# Side-chain swaps in a minibinder against a Nostoc methyltransferase

A tryptophan on a strand marks the binding site of this target, a class I SAM-dependent methyltransferase from Nostoc. A 79-residue minibinder gathers side chains around its broad ring and pairs its own first strand with the target's last. All structures and binding effects here are inferred by computation, not measured.

Target: MVQPQENLRILDLGCGTGKLTQYLHETLAAKETAKEFSQELGGYTRRLEVLTPSAYAKLLYKLGFVQQQVKLQMYGHVLPLREAVVEWYRGTLLTAYESQLDSQTYEQFVQSYQQKLFQVLPDEHPFFFPYKWILMWGKI

Starting binder: NDEDYVTLYFAISPFGVIPLAGPPPDVDFGGPPPPSTRADVRAYFDRLLARLPPERRARKDPRFRELLEFLFDGRARLQ

Backbone model:
């Protein structure tokens, strides 16, 4: 669940670099949709960036953690269709925007987000949805 | 000694930060769960700190506050 880059298609081709290209699509689509709705959001912005695992490890070290582990865990889900990804993000990524908008405007936001996301998600049935967590623990 | 320390556990994604009760060895969440709020993570930290004697708690609280700000505001405080 690490990203963000402005050149989404180039990063998709750069899989040998270890970047998490799937989240780049989702977060960039959210950033672009937020720009489109900037007046309705009243200047609200959301930070969608996560650090790399190594950056979190350095943070824990600098804060005085005496033991730690940071790892990247991949999970895969099979969804019926790519629209299910958008419904899943309604409960997660998009909740911050829902709290800033009335219901009707929020539904327009989600529709615009979906249009942007579908430009990069294949229309496959079933749709394979990989996702990643950075899992960490620290002793202090 | 070990009673003077606490251990924290997280799952982190662009969707947010999720504190965990313990090690997450093979957990599949069925997709990312709803993110915790800043207040939820602060409460998690307060519960961990409450296990420590007051003088230890006072020493470690600034580090927990810095981690909280970084988790929700990014790297601003480390630079």
């Amino acid at each position: 669940m690490v990203q963000p880059q402005e050149n989404l298609r180039i990063l998709d081709l750069g899989c040998g670099t270890g970047k998490l290209t799937q989240y780049l699509h989702e977060t960039l689509a959210a950033k672009e949709t937020a720009k489109e709705f900037s007046q309705e959001l009243g200047g609200y912005t959301r930070r969608l960036e996560v650090l790399t695992p190594s950056a979190y490890a350095k943070l824990l070290y600098k804060l005085g953690f005496v033991q730690q582990q940071v790892k990247l865990q991949m999970y895969g889900h099979v969804l019926p269709l790519r629209e299910a990804v958008v419904e899943w993000y309604r409960g997660t990524l998009l909740t911050a925007y829902e709290s800033q908008l009335d219901s009707q405007t929020y539904e327009q936001f989600v529709q615009s987000y979906q249009q942007k996301l579908f430009q990069v998600l294949p229309d496959e049935h079933p749709f394979f949805f990989p996702y990643k967590w950075i899992l960490m623990w620290g002793k202090i | 000694n070990d009673e003077d320390y606490v251990t924290l556990y997280f799952a982190i994604s662009p969707f947010g930060v999720i504190p965990l009760a313990g090690p997450p060895p093979d957990v599949d969440f069925g997709g990312p769960p709803p993110p915790s709020t800043r207040a939820d993570v602060r409460a998690y930290f307060d519960r961990l700190l409450a296990r420590l004697p007051p003088e230890r708690r006072a020493r470690k609280d600034p580090r927990f506050r810095e981690l909280l700000e970084f988790l929700f505001d990014g790297r601003a405080r480390l630079q």

Each variant is made from the best design so far, the incumbent, and its swaps carry forward only if it ranks higher.

1. Y5→R — predicted call: no difference. In this binder loop, arginine lies against target V66, K139 and I140 as tyrosine does, so its long aliphatic stem may stand in for the ring. Binder D2 loses its salt bridge to target K139 at no evident net cost.

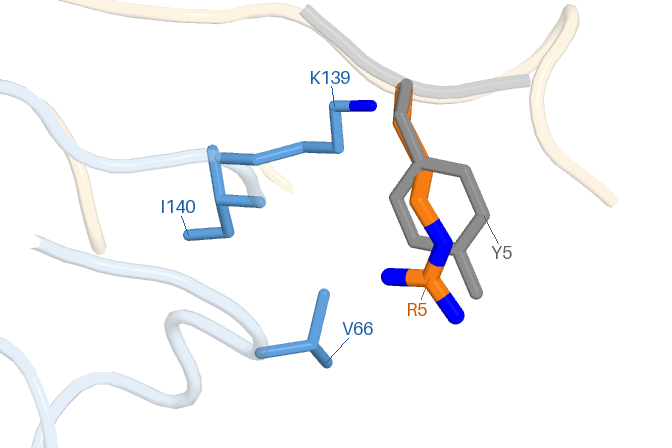
Y5→R beside target V66, K139 and I140, with the old side chain gray, the new one orange and target residues blue. These views use one predicted model apiece and draw its polar contacts as dashes; some don't hold up in repeat predictions, and the text doesn't count them.

2. Flag on D4→S with S13→Q: a predicted loss of affinity. Loop position 4 still only grazes target I140, and strand position 13 still rests on target W133. Glutamine may be too bulky there, but the contacts do not explain the loss.

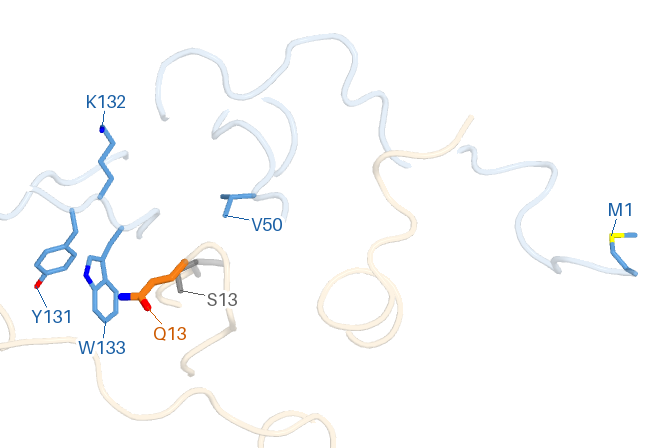
S13→Q with target V50, Y131, K132 and W133.

3. P35→Y with R63→V is computed to be neutral for binding. The loop tyrosine settles onto target T92, which proline only brushes, while binder F15 shifts from target T92 to T27. In the binder's second helix, valine keeps arginine's contacts with target L63 and I140, suggesting that they need no charge.

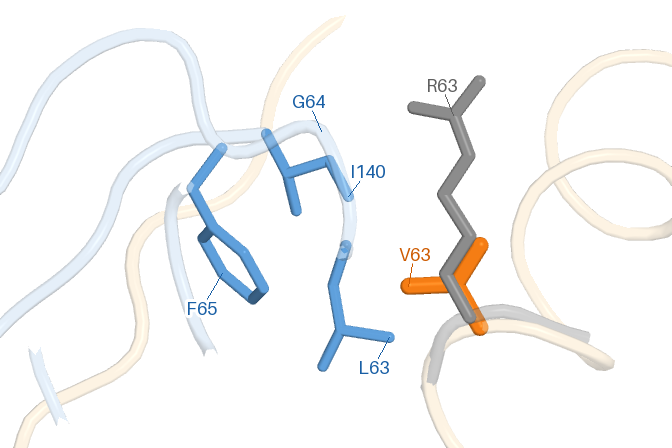
R63→V with target L63, F65 and I140.

4. After F15→Y and F70→H, the modelled interface is plausibly as stable as before. The loop tyrosine gains a hydrogen bond to target Y89 but leaves Y23 and T92. The helix histidine keeps target L59 and loses L51. A new salt bridge from binder D26 to target K71 may help offset the lost packing.

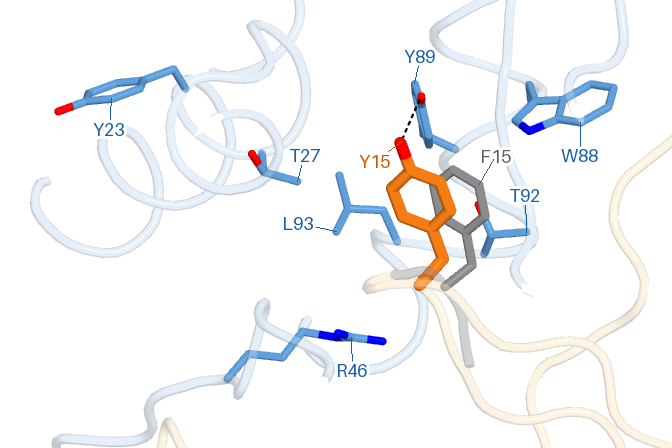
F15→Y among target Y23, R46, Y89, T92 and L93.

5. For I12→M, G31→Q and L71→N, the predicted binding call is greatly weakened relative to the incumbent. Methionine preserves the strand's contacts with target Y56, I134 and M136. Loop position 31 loses its light touch on target W88, as does helix position 71 on Y56 and M136. Binder D28's hydrogen bond to target Y131 also goes. Replacing a flexible glycine or a helical leucine could strain the binder, but no swap is isolated.

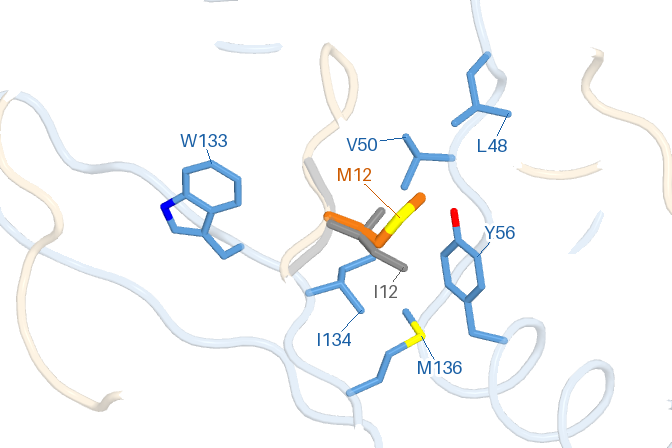
I12→M with target V50, Y56, I134 and M136.

6. Y5→L with F10→M leaves the binder's predicted hold as it was. Leucine keeps the loop against target V66, K139 and I140, and methionine keeps the strand against M136. Neither contact appears to require an aromatic ring.

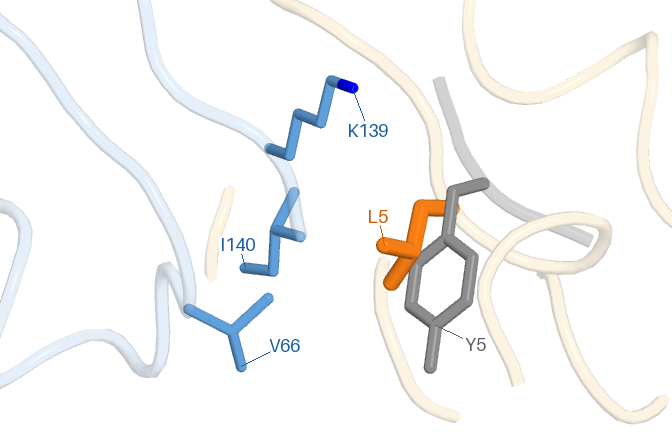
Y5→L beside target V66, K139 and I140.

7. P14→Q — predicted call: better. Just past the binder's first strand, proline lies against target Y23, T27 and V50. Glutamine keeps Y23, packs against and hydrogen-bonds to target Y89, and makes a backbone hydrogen bond with R46. Neighboring binder F15 rearranges, reaching target F129 and Y131. A freer backbone and an amide suited to tyrosine hydroxyls probably both help. This variant becomes the incumbent.

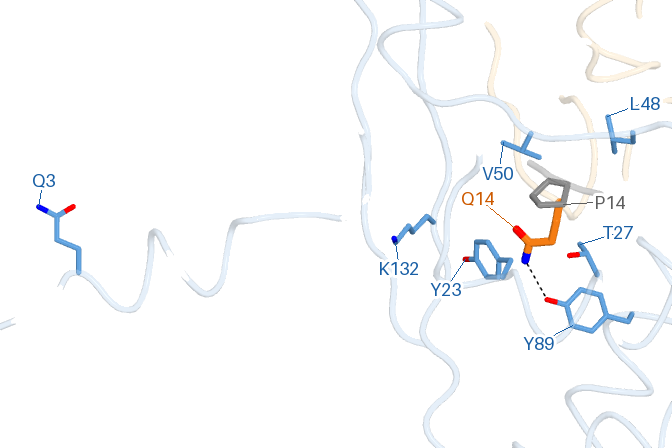
P14→Q among target Y23, T27, V50 and Y89.

8. Flag on P32→S: no change in affinity expected. Serine gives up this loop's proline contact with target W88, and binder P33 leaves target W133. Either those contacts matter little, or a new salt bridge from binder R75 to target E49 compensates.

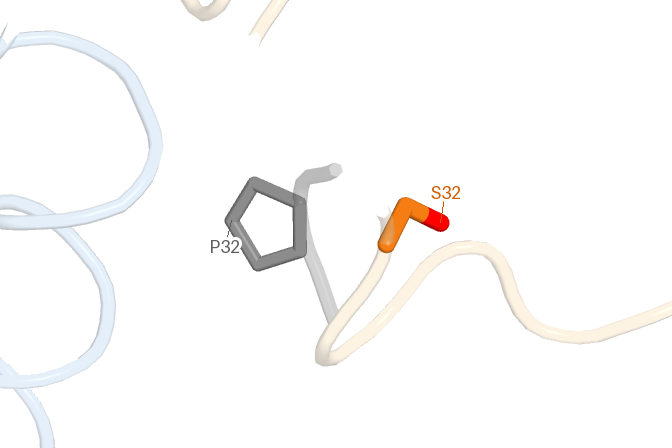
P32→S, with the old binder laid onto the new pose and no target residue near enough to draw.

9. E66→Y is predicted to be neutral for binding. On the binder's second helix, glutamate touches target L63, while tyrosine reaches L59 as well. Covering more hydrophobic surface does not by itself make a better design.

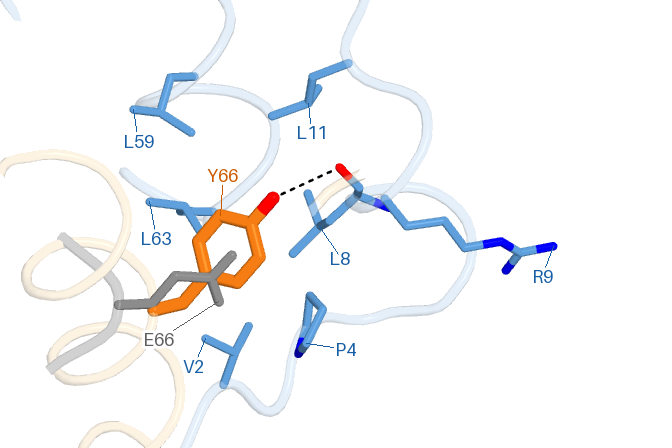
E66→Y with target L11, L59 and L63.

10. After D2→Q and A11→N, the modelled interface is much less stable. Near the binder's N-terminus, glutamine forfeits the salt bridge to target K139, while asparagine stays against target W133. Variants 1 and 6 lose that bridge harmlessly, so suspicion falls on the larger, polar side chain in the paired strand. Consistent with crowding, binder I12 loses packing against target I134, and binder F15 against W88 and F129.

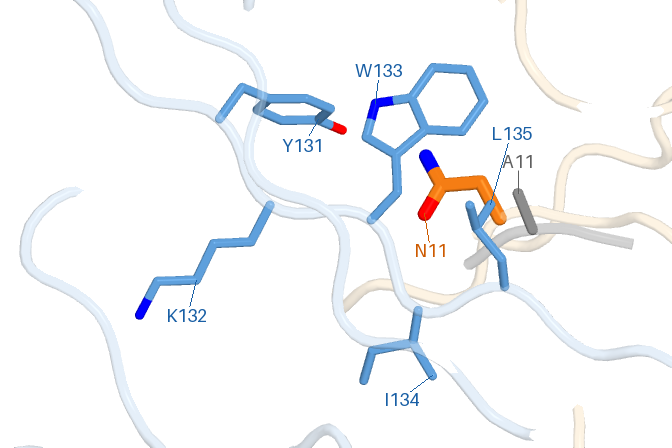
A11→N with target Y131, W133, I134 and L135.

11. For F10→Y, Q14→L and F15→W, the computed binding call is greatly weakened. Tyrosine keeps the strand's contacts with target M136. Leucine lacks glutamine's hydrogen bonds to target Y89 and R46 and meets V50 instead. Tryptophan gains target L93 but loses W88, F129 and W133. The disrupted loop is the likeliest cause, though the swaps cannot be separated.

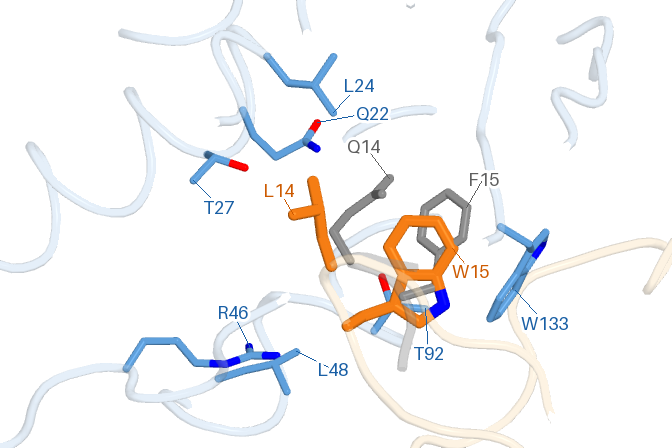
F15→W and Q14→L among target L24, R46, T92 and W133.

12. F10→L with P33→V leaves the predicted hold tighter. Leucine retains both packing and backbone pairing with target M136, while the loop valine leaves target W133 and only skims G91 and T92. Binder T7 now meets target W137, and binder I12 shifts its packing from target I134 to M136. A smaller residue may seat the strand better, but the credit is unresolved. Both swaps enter the incumbent.

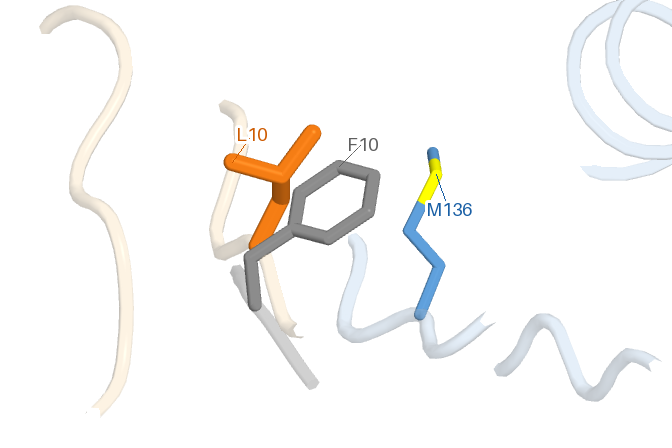
F10→L beside target M136.

13. Y9→I, D26→M and P35→Q — predicted call: far worse. Strand position 9 still meets target W137 and loop position 35 still meets T92, while the loop methionine brushes target Q73 and Y75. Binder L10 loses its packing against target M136, and binder K60 its hydrogen bond to target I140. Removing the ring beside W137 may unsettle the strand, though any of the swaps could contribute.

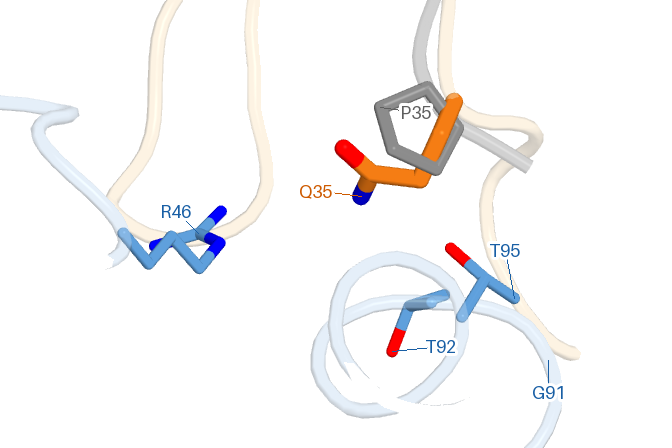
P35→Q with target G91, T92 and T95.

14. Flag on S13→D with Q14→P: a predicted drop in affinity. Aspartate adds a hydrogen bond to target Y131, but proline lacks those that glutamine now makes with target Y23 and R46. Binder F15 also leaves target W88 and W133. The new bond apparently cannot make up for these losses.

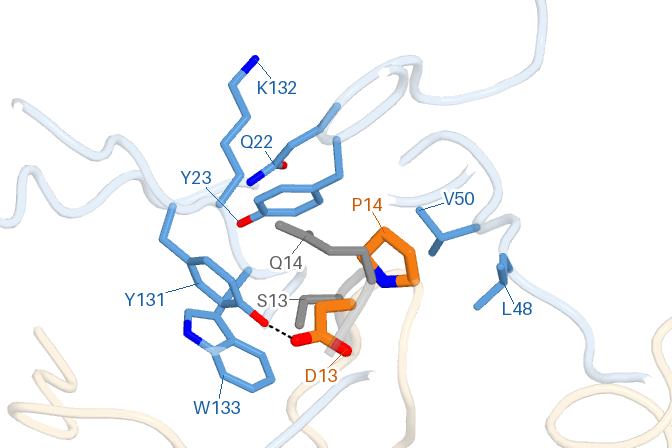
Q14→P and S13→D among target Y23, V50, Y131 and W133.

15. P25→L with L71→F is expected to be neutral for binding. Proline hardly reaches target Y75, whereas the loop leucine lies across L135, M136 and W137, and binder P24 leaves target L135. The helix phenylalanine firms up contact with target Y56. Again, extra hydrophobic contact brings no clear gain.

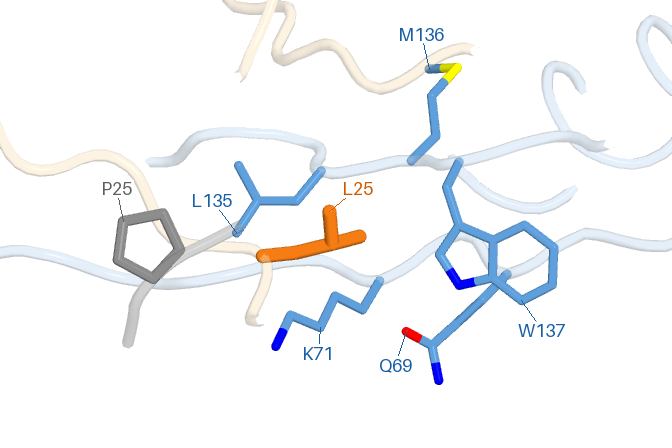
P25→L near target L135, M136 and W137, with the old binder laid onto the new pose.

16. After L10→I, I12→V and P25→S, the modelled interface is plausibly more stable. Both strand residues keep their backbone pairing and touch target M136, with valine exchanging target Y56 for V50. Serine makes no lasting contact. Binder Q14 moves from target Y23 to T21, L24 and Y89. Compact β-branched residues suit strands and may position this loop better, although no swap is tested alone. All three carry forward.

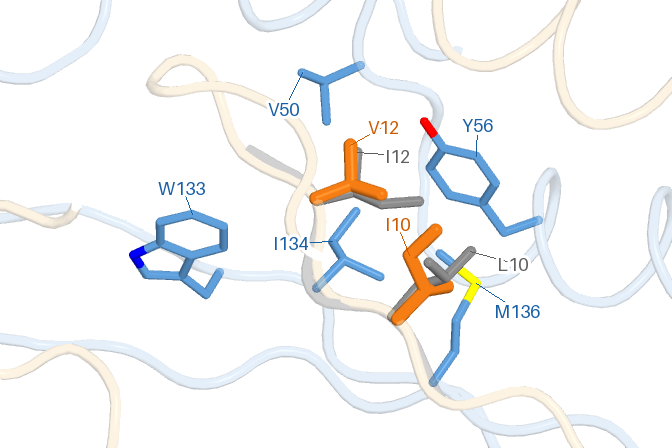
I12→V and L10→I with target V50, Y56, I134 and M136.

17. For I10→L with Q14→P, the predicted binding call is weakened. Leucine keeps the contacts with target M136. Proline trades target T21, L24 and Y89, hydrogen bond included, for Y23 and V50, and binder F15 loses target W88 and F129. Together with variant 7, this points to the missing glutamine.

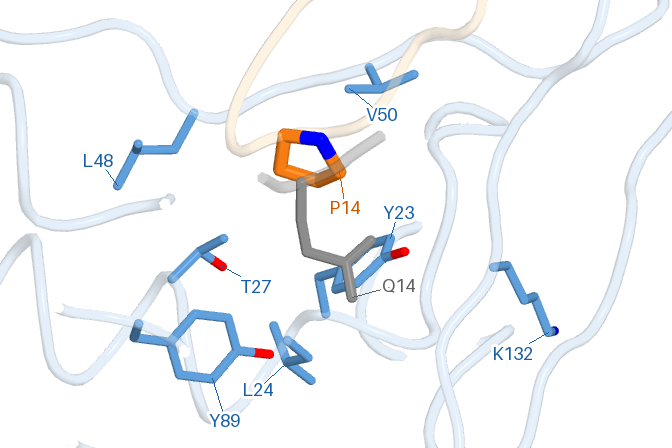
Q14→P among target Y23, L24, V50 and Y89.

The best design is variant 16, predicted to be far better than the start. It carries F10→I, I12→V, P14→Q, P25→S and P33→V.

Final binder: NDEDYVTLYIAVSQFGVIPLAGPPSDVDFGGPVPPSTRADVRAYFDRLLARLPPERRARKDPRFRELLEFLFDGRARLQ

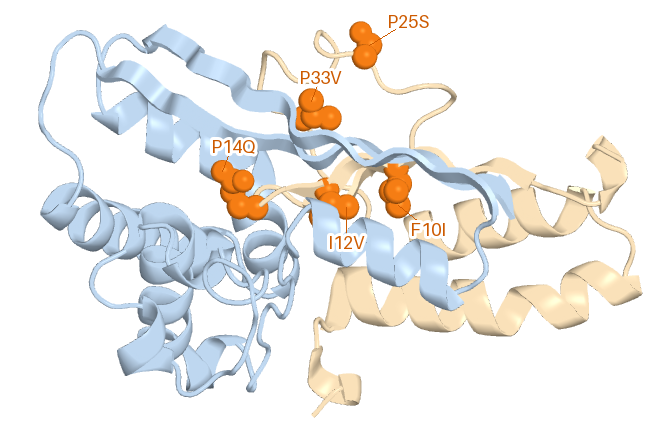
The final complex, with the target pale blue, the binder pale orange and side chains that differ from the start as orange spheres.

The predictions favor a binder strand that pairs with target I134, M136, G138 and I140, with compact aliphatic side chains at binder positions 10 and 12 beside M136. The best design keeps small A11 and S13 against target W133 and aromatic Y9 against target W137. Variants replacing these three fare worse, though always alongside other swaps.

The clearest preference is for glutamine at binder position 14, hydrogen-bonding to a target tyrosine while binder F15 nests among target W88, Y89, F129, Y131 and W133. The binder's second helix covers target L59, L63 and I140, and its positions 63, 66 and 70 appear tolerant, as does loop position 5. The predictions argue against proline or leucine at binder position 14, and more tentatively against larger polar residues at 11 and 13. They give no reward for added hydrophobic bulk at binder positions 25, 66 and 71.